The starting design was an 82-residue helical minibinder that laid its first two helices against the target, an archaeal SWIM-type domain-containing protein.

Target sequence: MVESTQKLDEVVELIKLKQKLDAKELESYRKIFGERLDKAIESVKKKRVKKYVFKPSGIVRWIVVGKHKEHIILPEIRFCTCEDSFRQMLDGKRPLCYHLIAQKIAEAIGKYEVIEEKDEMYRFLSIDW

Starting binder sequence: MPKEVREELEDLIESLYIFVEFLLKPLKNPGPEFRKARAVDDFKLIWRDMKRRFIKRGPGFREAWEELEKTFEKLLEELKKQ

This is the structural model for those sequences.
């Protein structure tokens, strides 16, 4: 059984090299990730991926803007605050939602908004997260 | 504890354990003290989010989480030593 982390790394590396997927590649990876891949690519195209950098601590928080709220991403551990990820965890699965895929793609091709803030603003901004 | 609640909690704990394992992995720079502070902040975010959403599933879920918190208090104290 091929781990979804392996396939995610493959598609992200391909996008990094080619800057997009052709139709055959997209169809092939869609069989693995489903509509999550399309939603992730769209999210990156619409610049819904944000990287907050807090100073002077250096804390980084990745955000993906969804339909109803912004979702916090901790990419190193594959954590996202969205409902799809929570349901996957309740099912005993390691979560992989379209927000996590979008963050990986956005970082790989450099297509995300960088927002610098002061550390004292973190607690106010995180209320909505 | 109802069987459904226990099974969902056990699966969520497995996810939490995996997250903690990754948070505690050594990475090159920054140093250990800075790293521990970042891991604690990340853990607090994860814990708050998972708790909030788990207990909203109903009264039995809240009771199950409260029992987890009693057990987890000792583990949290040990994590602070790292």
């Amino acid at each position: 059984m091929v781990e979804s982390t392996q396939k995610l790394d493959e598609v992200v590396e391909l996008i990094k090299l080619k800057q997009k997927l052709d139709a055959k590649e997209l169809e092939s990876y869609r069989k693995i990730f489903g509509e999550r891949l399309d939603k992730a690519i769209e999210s990156v195209k619409k610049k819904r991926v944000k990287k907050y950098v807090f100073k002077p601590s250096g804390i980084v928080r990745w955000i993906v803007v969804g339909k109803h709220k912004e979702h916090i991403i901790l990419p190193e551990i594959r954590f996202c605050t969205c409902e799809d990820s929570f349901r996957q965890m309740l099912d005993g699965k390691r979560p992989l939602c379209y927000h996590l895929i979008a963050q990986k793609i956005a970082e790989a091709i450099g297509k995300y908004e960088v927002i610098e803030e002061k550390d004292e603003m973190y607690r106010f901004l995180s209320i909505d997260w | 504890m109802p069987k459904e609640v226990r099974e969902e909690l056990e699966d969520l704990i497995e996810s939490l354990y995996i997250f903690v394992e990754f948070l505690l992995k050594p990475l090159k720079n920054p140093g250990p003290e800075f790293r521990k502070a970042r891991a604690v902040d990340d853990f607090k975010l994860i814990w708050r989010d998972m708790k909030r959403r788990f207990i909203k599933r109903g009264p039995g879920f809240r009771e199950a989480w409260e029992e987890l918190e009693k057990t987890f208090e000792k583990l949290l104290e040990e994590l602070k030593k790292q």

Binder helix 1 lay along target Ile77, Phe79 and Met89, while helix 2 ran from target Arg61 across Phe79 and Thr81 to Phe86 and Leu90. All structures and outcomes here come from a structure prediction model, so real binding may differ.

The first mutant was L45K+R48M. On helix 2, binder Leu45 rested against target Arg61, Ile72 and Phe79, while Arg48 only grazed Ser126. Predicted binding was greatly reduced, and the mutant could not be placed reliably on the target. A lysine among hydrophobic side chains and beside an arginine is a plausible cause, though the two changes were not separated.

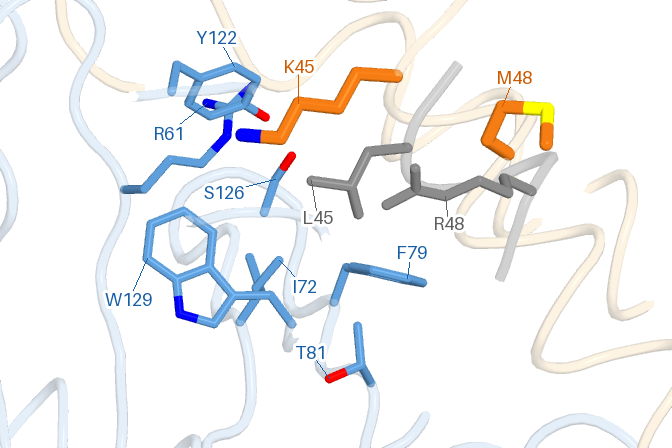
L45K+R48M laid onto the earlier pose near target Arg61, Ile72, Phe79 and Ser126, with old side chains gray, new ones orange and target residues blue. These views use one predicted model apiece and draw its polar contacts as dashes; the text follows the consensus of the predictions, so the two can differ.

F19Y added a hydroxyl to a helix 1 ring that touched target Ile77, Phe79 and Met89. Predicted binding was essentially unchanged, and the starting design stayed in place. The tyrosine kept those contacts and hydrogen-bonded to the backbone of Arg78, but binder Arg53 lost its bond to target Cys82, which may have offset the gain.

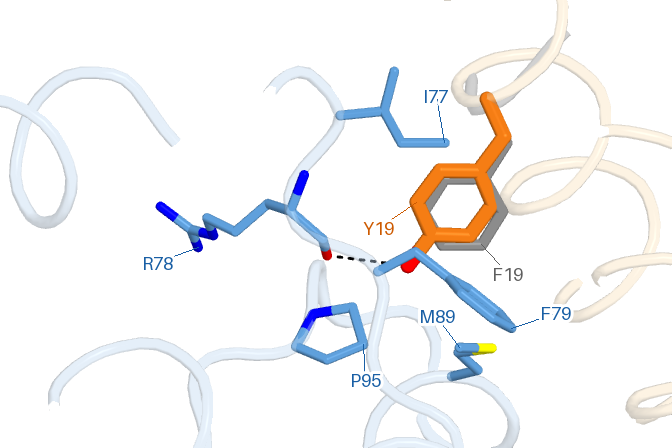
F19Y beside target Ile77, Arg78, Phe79 and Met89.

F54Y made the same substitution on helix 2, where Phe54 leaned on target Leu90. The predicted effect was strongly negative, with no dependable bound arrangement. Burying a hydroxyl without a partner is costly, so this spot may have needed a purely nonpolar ring.

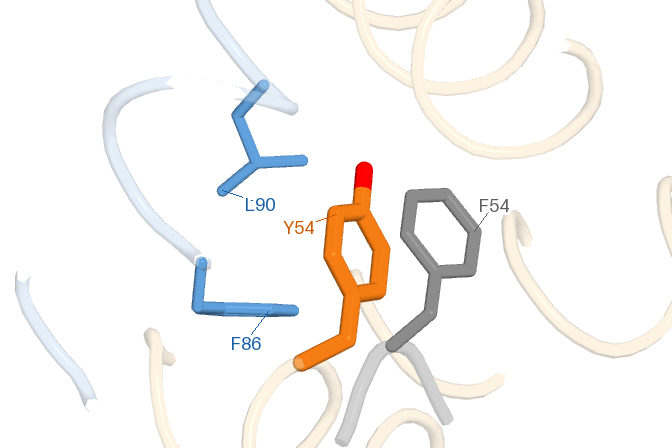
F54Y next to target Phe86 and Leu90.

In S15M+R53L, two polar residues became hydrophobic. Binder Ser15 had touched target Met89, and Arg53 had lain against Thr81 and Phe86 while hydrogen-bonding to the backbone of Thr81 and Cys82. The modelled interface deteriorated so far that no convincing pose remained. A leucine side chain cannot make those bonds, and methionine may have crowded position 15, so either change could have been responsible.

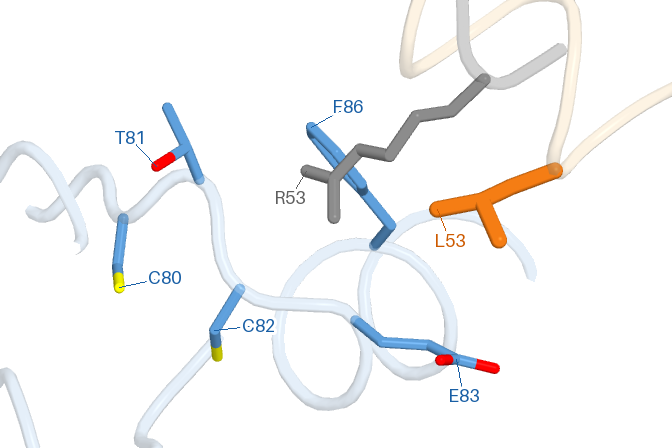
R53L near target Thr81, Cys82, Glu83 and Phe86.

D11N removed a negative charge from helix 1, where Asp11 sat against target Gly92. Predicted binding improved greatly, making this the best design so far. Asn11 kept the Gly92 contact, reached Leu90 and hydrogen-bonded to its backbone. An amide can donate a hydrogen bond to the exposed carbonyls at the end of a target helix, which a charged aspartate cannot, and losing the charge near target Asp91 probably helped too.

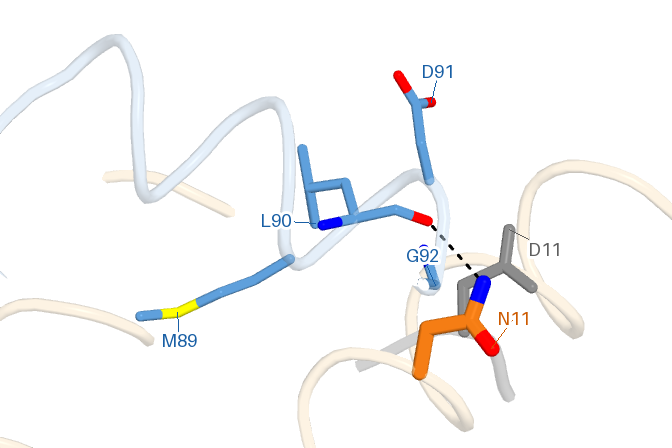
D11N beside target Met89, Leu90, Asp91 and Gly92.

On that background came F19Y+I46M. Binder Phe19 now touched target Leu74 and Phe79, and Ile46 on helix 2 touched Phe79. The modelled interface improved, and both changes were carried forward. Tyr19 kept the same neighbours, while Met46 extended to Thr81 as well as Phe79. A flexible, unbranched side chain may have fitted this surface better, but the tyrosine could also have contributed in its new setting.

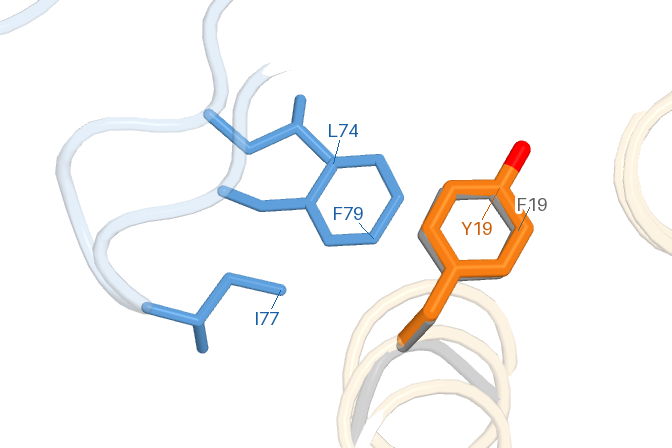
F19Y with target Leu74, Ile77 and Phe79.

Next was P26L+F34A. Binder Pro26 had no consistent target partner, whereas Phe34 on helix 2 contacted target Ser57, Ile59, Asp119 and Tyr122. The predicted effect was positive, and this became the best design so far. Leu26 merely brushed Glu76 and Ala34 made no lasting contact, but the binder shifted. Its Asn11 gained contact with target Asp91, and Ser15 met Gly92 and hydrogen-bonded to the Met89 backbone. Removing the ring or the proline may have let helix 1 settle more favorably.

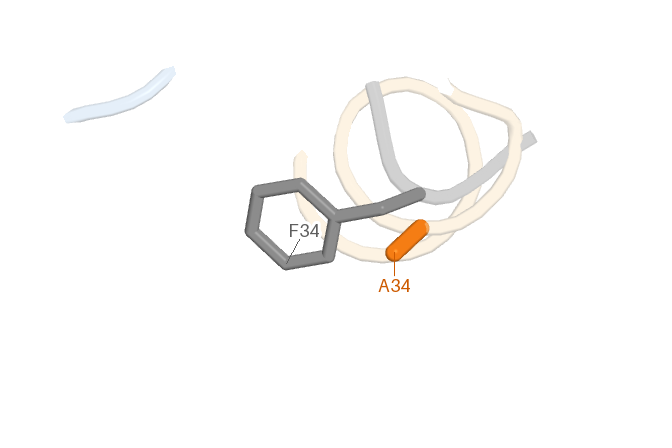
F34A with the old binder laid onto the new pose and no target residue close enough to draw.

S15Q+R38Q altered two polar contacts. Binder Ser15 was tucked against target Met89 and Gly92, bonding to the backbone of Met89 and Lys93, and Arg38 formed a salt bridge with Glu76. Predicted binding was reduced, so the pair was dropped. Gln15 retained only its Met89 packing, while Gln38 moved to Ile59 and Val60 and bonded to the latter's backbone. That new bond apparently did not repay the loss of the serine's bonds and the salt bridge.

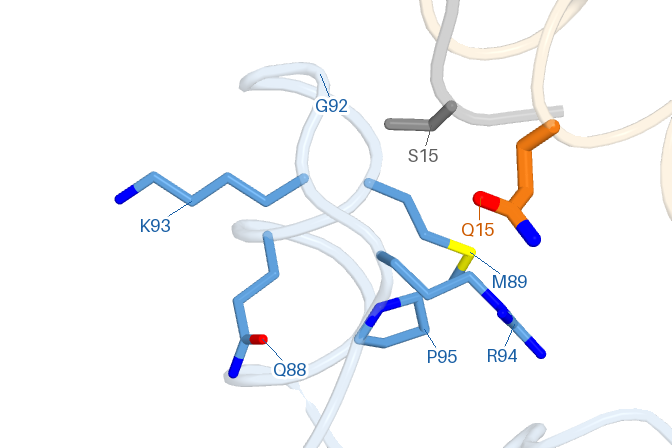
S15Q near target Met89, Gly92 and Lys93.

A37R+M46V paired a change at binder Ala37, which had no regular target contact, with one at Met46, which by now lay on target Ile77 and Phe79. The modelled interface deteriorated. Arg37 found no partner, Val46 touched only Phe79, and binder Asn11 and Ser15 lost some of their contacts. The shorter side chain at 46 was the likelier cause, although this pair alone could not show that.

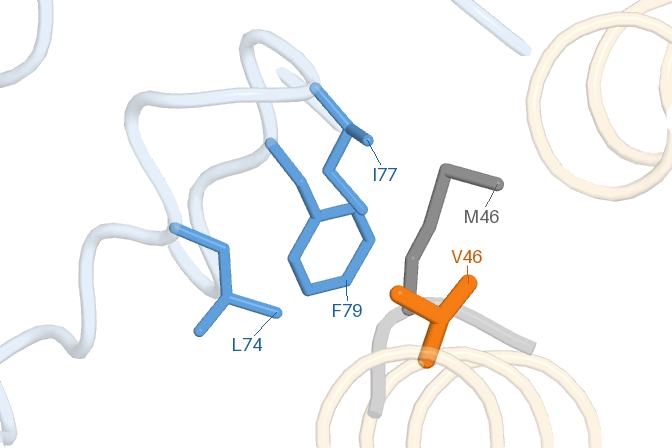
M46V beside target Leu74, Ile77 and Phe79.

A37R+E77A changed binder Ala37 and, on helix 3, binder Glu77, neither of which consistently touched the target. Predicted binding stayed about the same, and the changes were not kept. Both new residues also stayed clear of the target, suggesting that these positions had little influence on the interface.

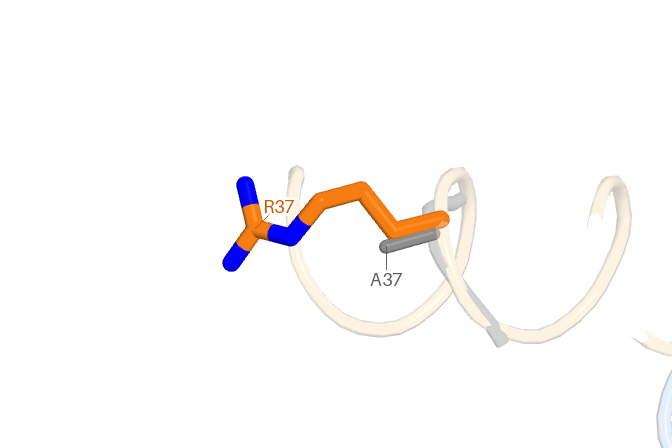
A37R, with no target residue near enough to be drawn.

D42W+R57L put hydrophobic residues at two charged helix 2 positions. Binder Asp42 had contacted target Leu74, Glu76 and Ile77 and bonded to the Glu76 backbone, while Arg57 lay across Phe86 and Leu90. The predicted effect was severely negative, and the model found no trustworthy placement. Tryptophan may have been too bulky for the aspartate's site, and leucine may have lacked the arginine's reach, but their shares are unknown.

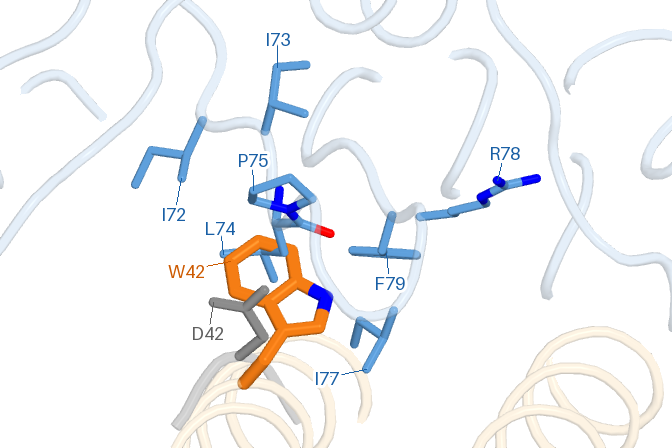
D42W laid onto the earlier pose near target Leu74, Pro75, Ile77 and Phe79.

M50I introduced a branched side chain where binder Met50 met target Phe79, Phe86 and Met89. It left predicted binding about level and was not adopted. Ile50 reached all three residues, so this hydrophobic patch seemed to accept either shape. Elsewhere, binder Ser15 and Tyr19 each lost a hydrogen bond to the target backbone and Arg53 gained one.

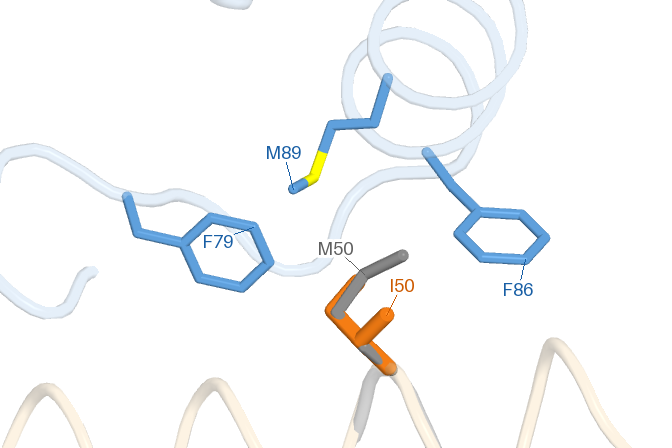
M50I among target Phe79, Phe86 and Met89.

M46V was then tested alone, shortening the methionine that spanned target Ile77 and Phe79. Predicted binding was reduced. Valine again touched only Phe79, and helix 1 again lost its contacts from Asn11 to target Asp91 and from Ser15 to Gly92 and the Met89 backbone. This change was therefore enough to account for the A37R+M46V result, probably because valine was too short to bridge the patch.

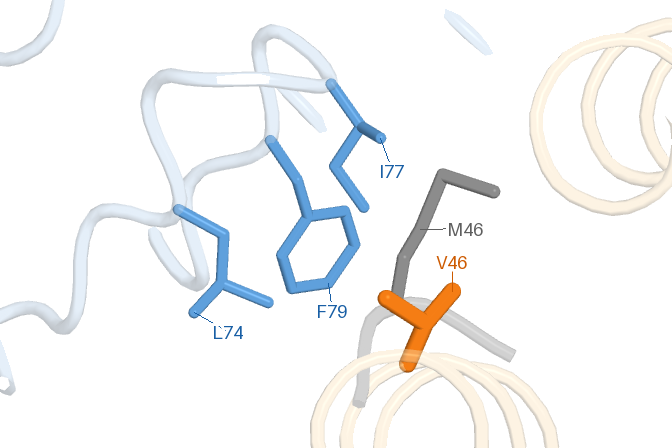
M46V on its own, with target Leu74, Ile77 and Phe79.

M46Y placed an aromatic ring at the same site over target Ile77 and Phe79. Here the modelled interface deteriorated sharply. Despite its size, Tyr46 also contacted only Phe79, and the same helix 1 contacts disappeared. Together with the valine result, this suggested that the site needed reach combined with flexibility, which a rigid ring could not supply.

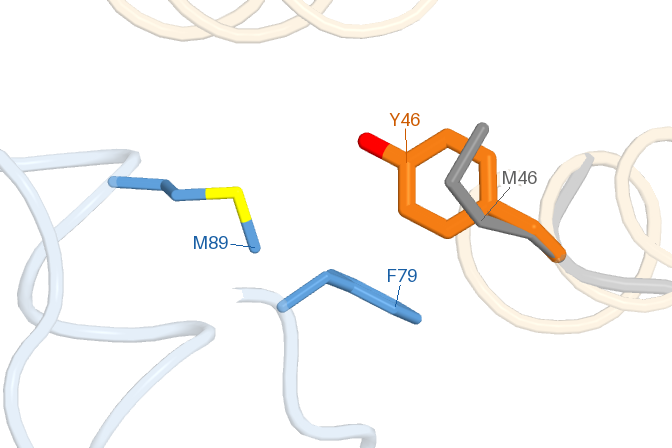
M46Y near target Phe79 and Met89, with the old binder laid onto the new pose.

N11H+L12Y changed neighbours on helix 1. Binder Asn11 bonded to the backbone of target Leu90 and touched Leu90, Asp91 and Gly92, while Leu12 rested on Met89. There was a large reduction in predicted binding. His11 kept only Asp91 and made no such bond, although Tyr12 spread over Phe86, Met89 and Leu90. The extra packing seemingly could not replace the asparagine's bond, or the two rings may have pushed the helix out of position.

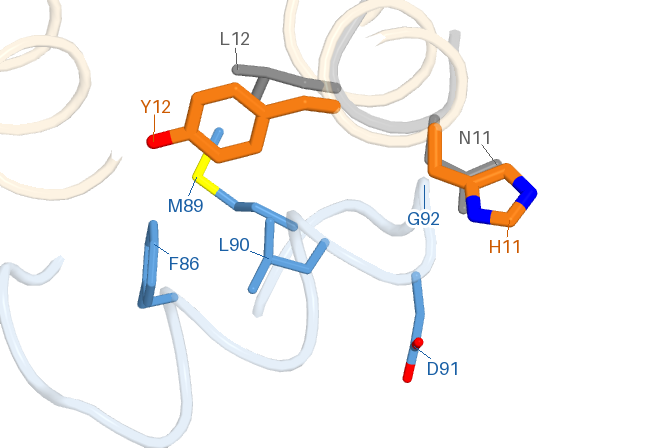
N11H+L12Y against target Phe86, Met89, Leu90, Asp91 and Gly92.

S15Y enlarged the binder serine that nestled against target Met89 and Gly92 and bonded to the backbone of Met89 and Lys93. The predicted effect was strongly negative. Tyr15 touched Met89 and Pro95 but made neither bond, and binder Leu16 and Ile18 lost contact with target Met89 and Arg94, respectively. Methionine, glutamine and tyrosine had now all appeared here in poorer mutants, consistent with a tight space, though only tyrosine was tested alone.

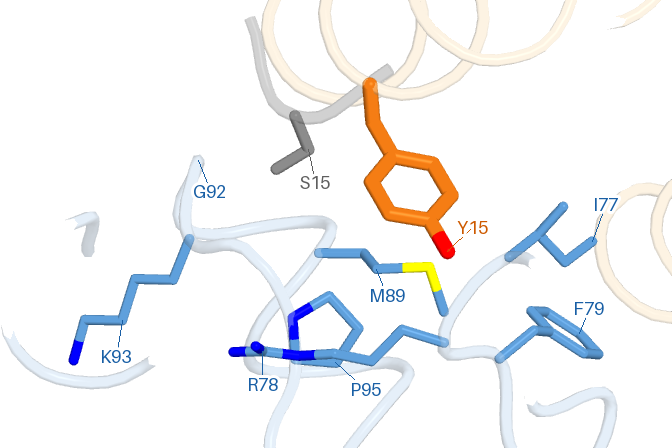
S15Y beside target Met89, Gly92, Lys93 and Pro95.

M46I+R53K made two conservative changes on helix 2. Binder Met46 covered target Ile77 and Phe79, while Arg53 bonded to the Thr81 backbone, formed a salt bridge with Glu83 and lay on Phe86. Predicted binding was reduced. Ile46 traded Ile77 for Leu74, and Lys53 kept the Thr81 bond and Phe86 contact but lost the salt bridge. Either the branched side chain or the shorter basic one could have been at fault.

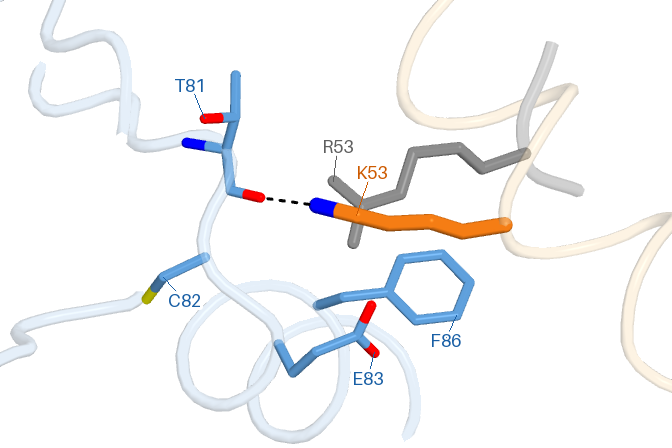
R53K near target Thr81, Glu83 and Phe86.

R53N changed only that arginine, with its links to target Thr81, Glu83 and Phe86. The modelled interface deteriorated, and the change was discarded. Asn53 retained just the Phe86 contact, and binder Asn11 and Ser15 again lost contacts. Arginine's length and its broad, charged tip probably allowed it to serve all three partners at once, which neither lysine nor asparagine managed.

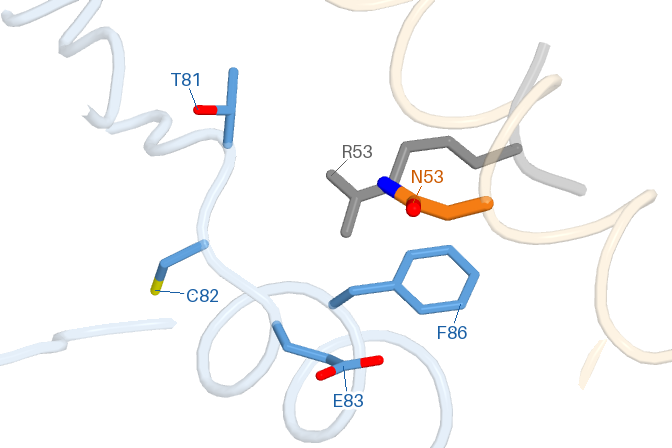
R53N with target Thr81, Cys82, Glu83 and Phe86.

The best design overall carried D11N+F19Y+P26L+F34A+I46M. Its predicted binding was greatly improved over the start, and its interface was modelled with confidence.

Final binder sequence: MPKEVREELENLIESLYIYVEFLLKLLKNPGPEARKARAVDDFKLMWRDMKRRFIKRGPGFREAWEELEKTFEKLLEELKKQ

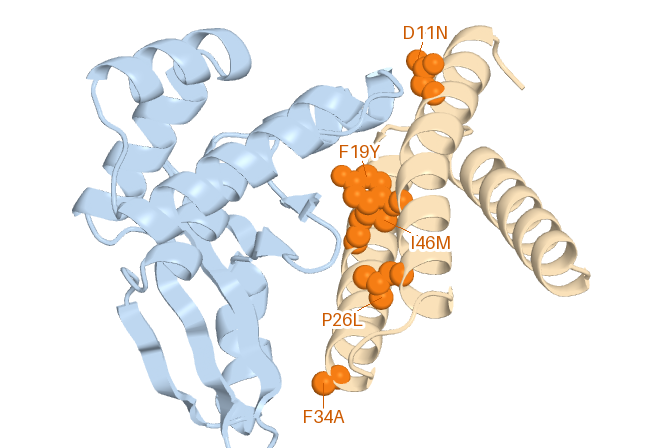
The whole final complex, with the target pale blue, the binder pale orange and side chains that differ from the start as orange spheres.

For this target, the predictions favor a hydrophobic core over Ile77, Phe79, Phe86, Met89 and Leu90, edged by hydrogen bonds to exposed backbone. In the binder, that core called for an aromatic ring at 19, a flexible methionine at 46, methionine or isoleucine at 50 and phenylalanine at 54. Along helix 1, the favored residues were a neutral asparagine at 11 and a small serine at 15, both bonding to the target backbone between Met89 and Lys93. On helix 2, arginine at 53 best matched target Thr81, Glu83 and Phe86. Binder Arg38, Asp42, Leu45 and Arg57 also seem worth keeping, though they were changed only in pairs, while positions 37 and 77 appeared to matter little.

The predictions argue against aspartate at binder position 11, bulk at 15, valine or tyrosine at 46, a shorter side chain at 53 and a hydroxyl on the ring at 54. They also caution against adding contact for its own sake, since the design that gave up the contacts of binder Phe34, alongside P26L, had improved predicted binding.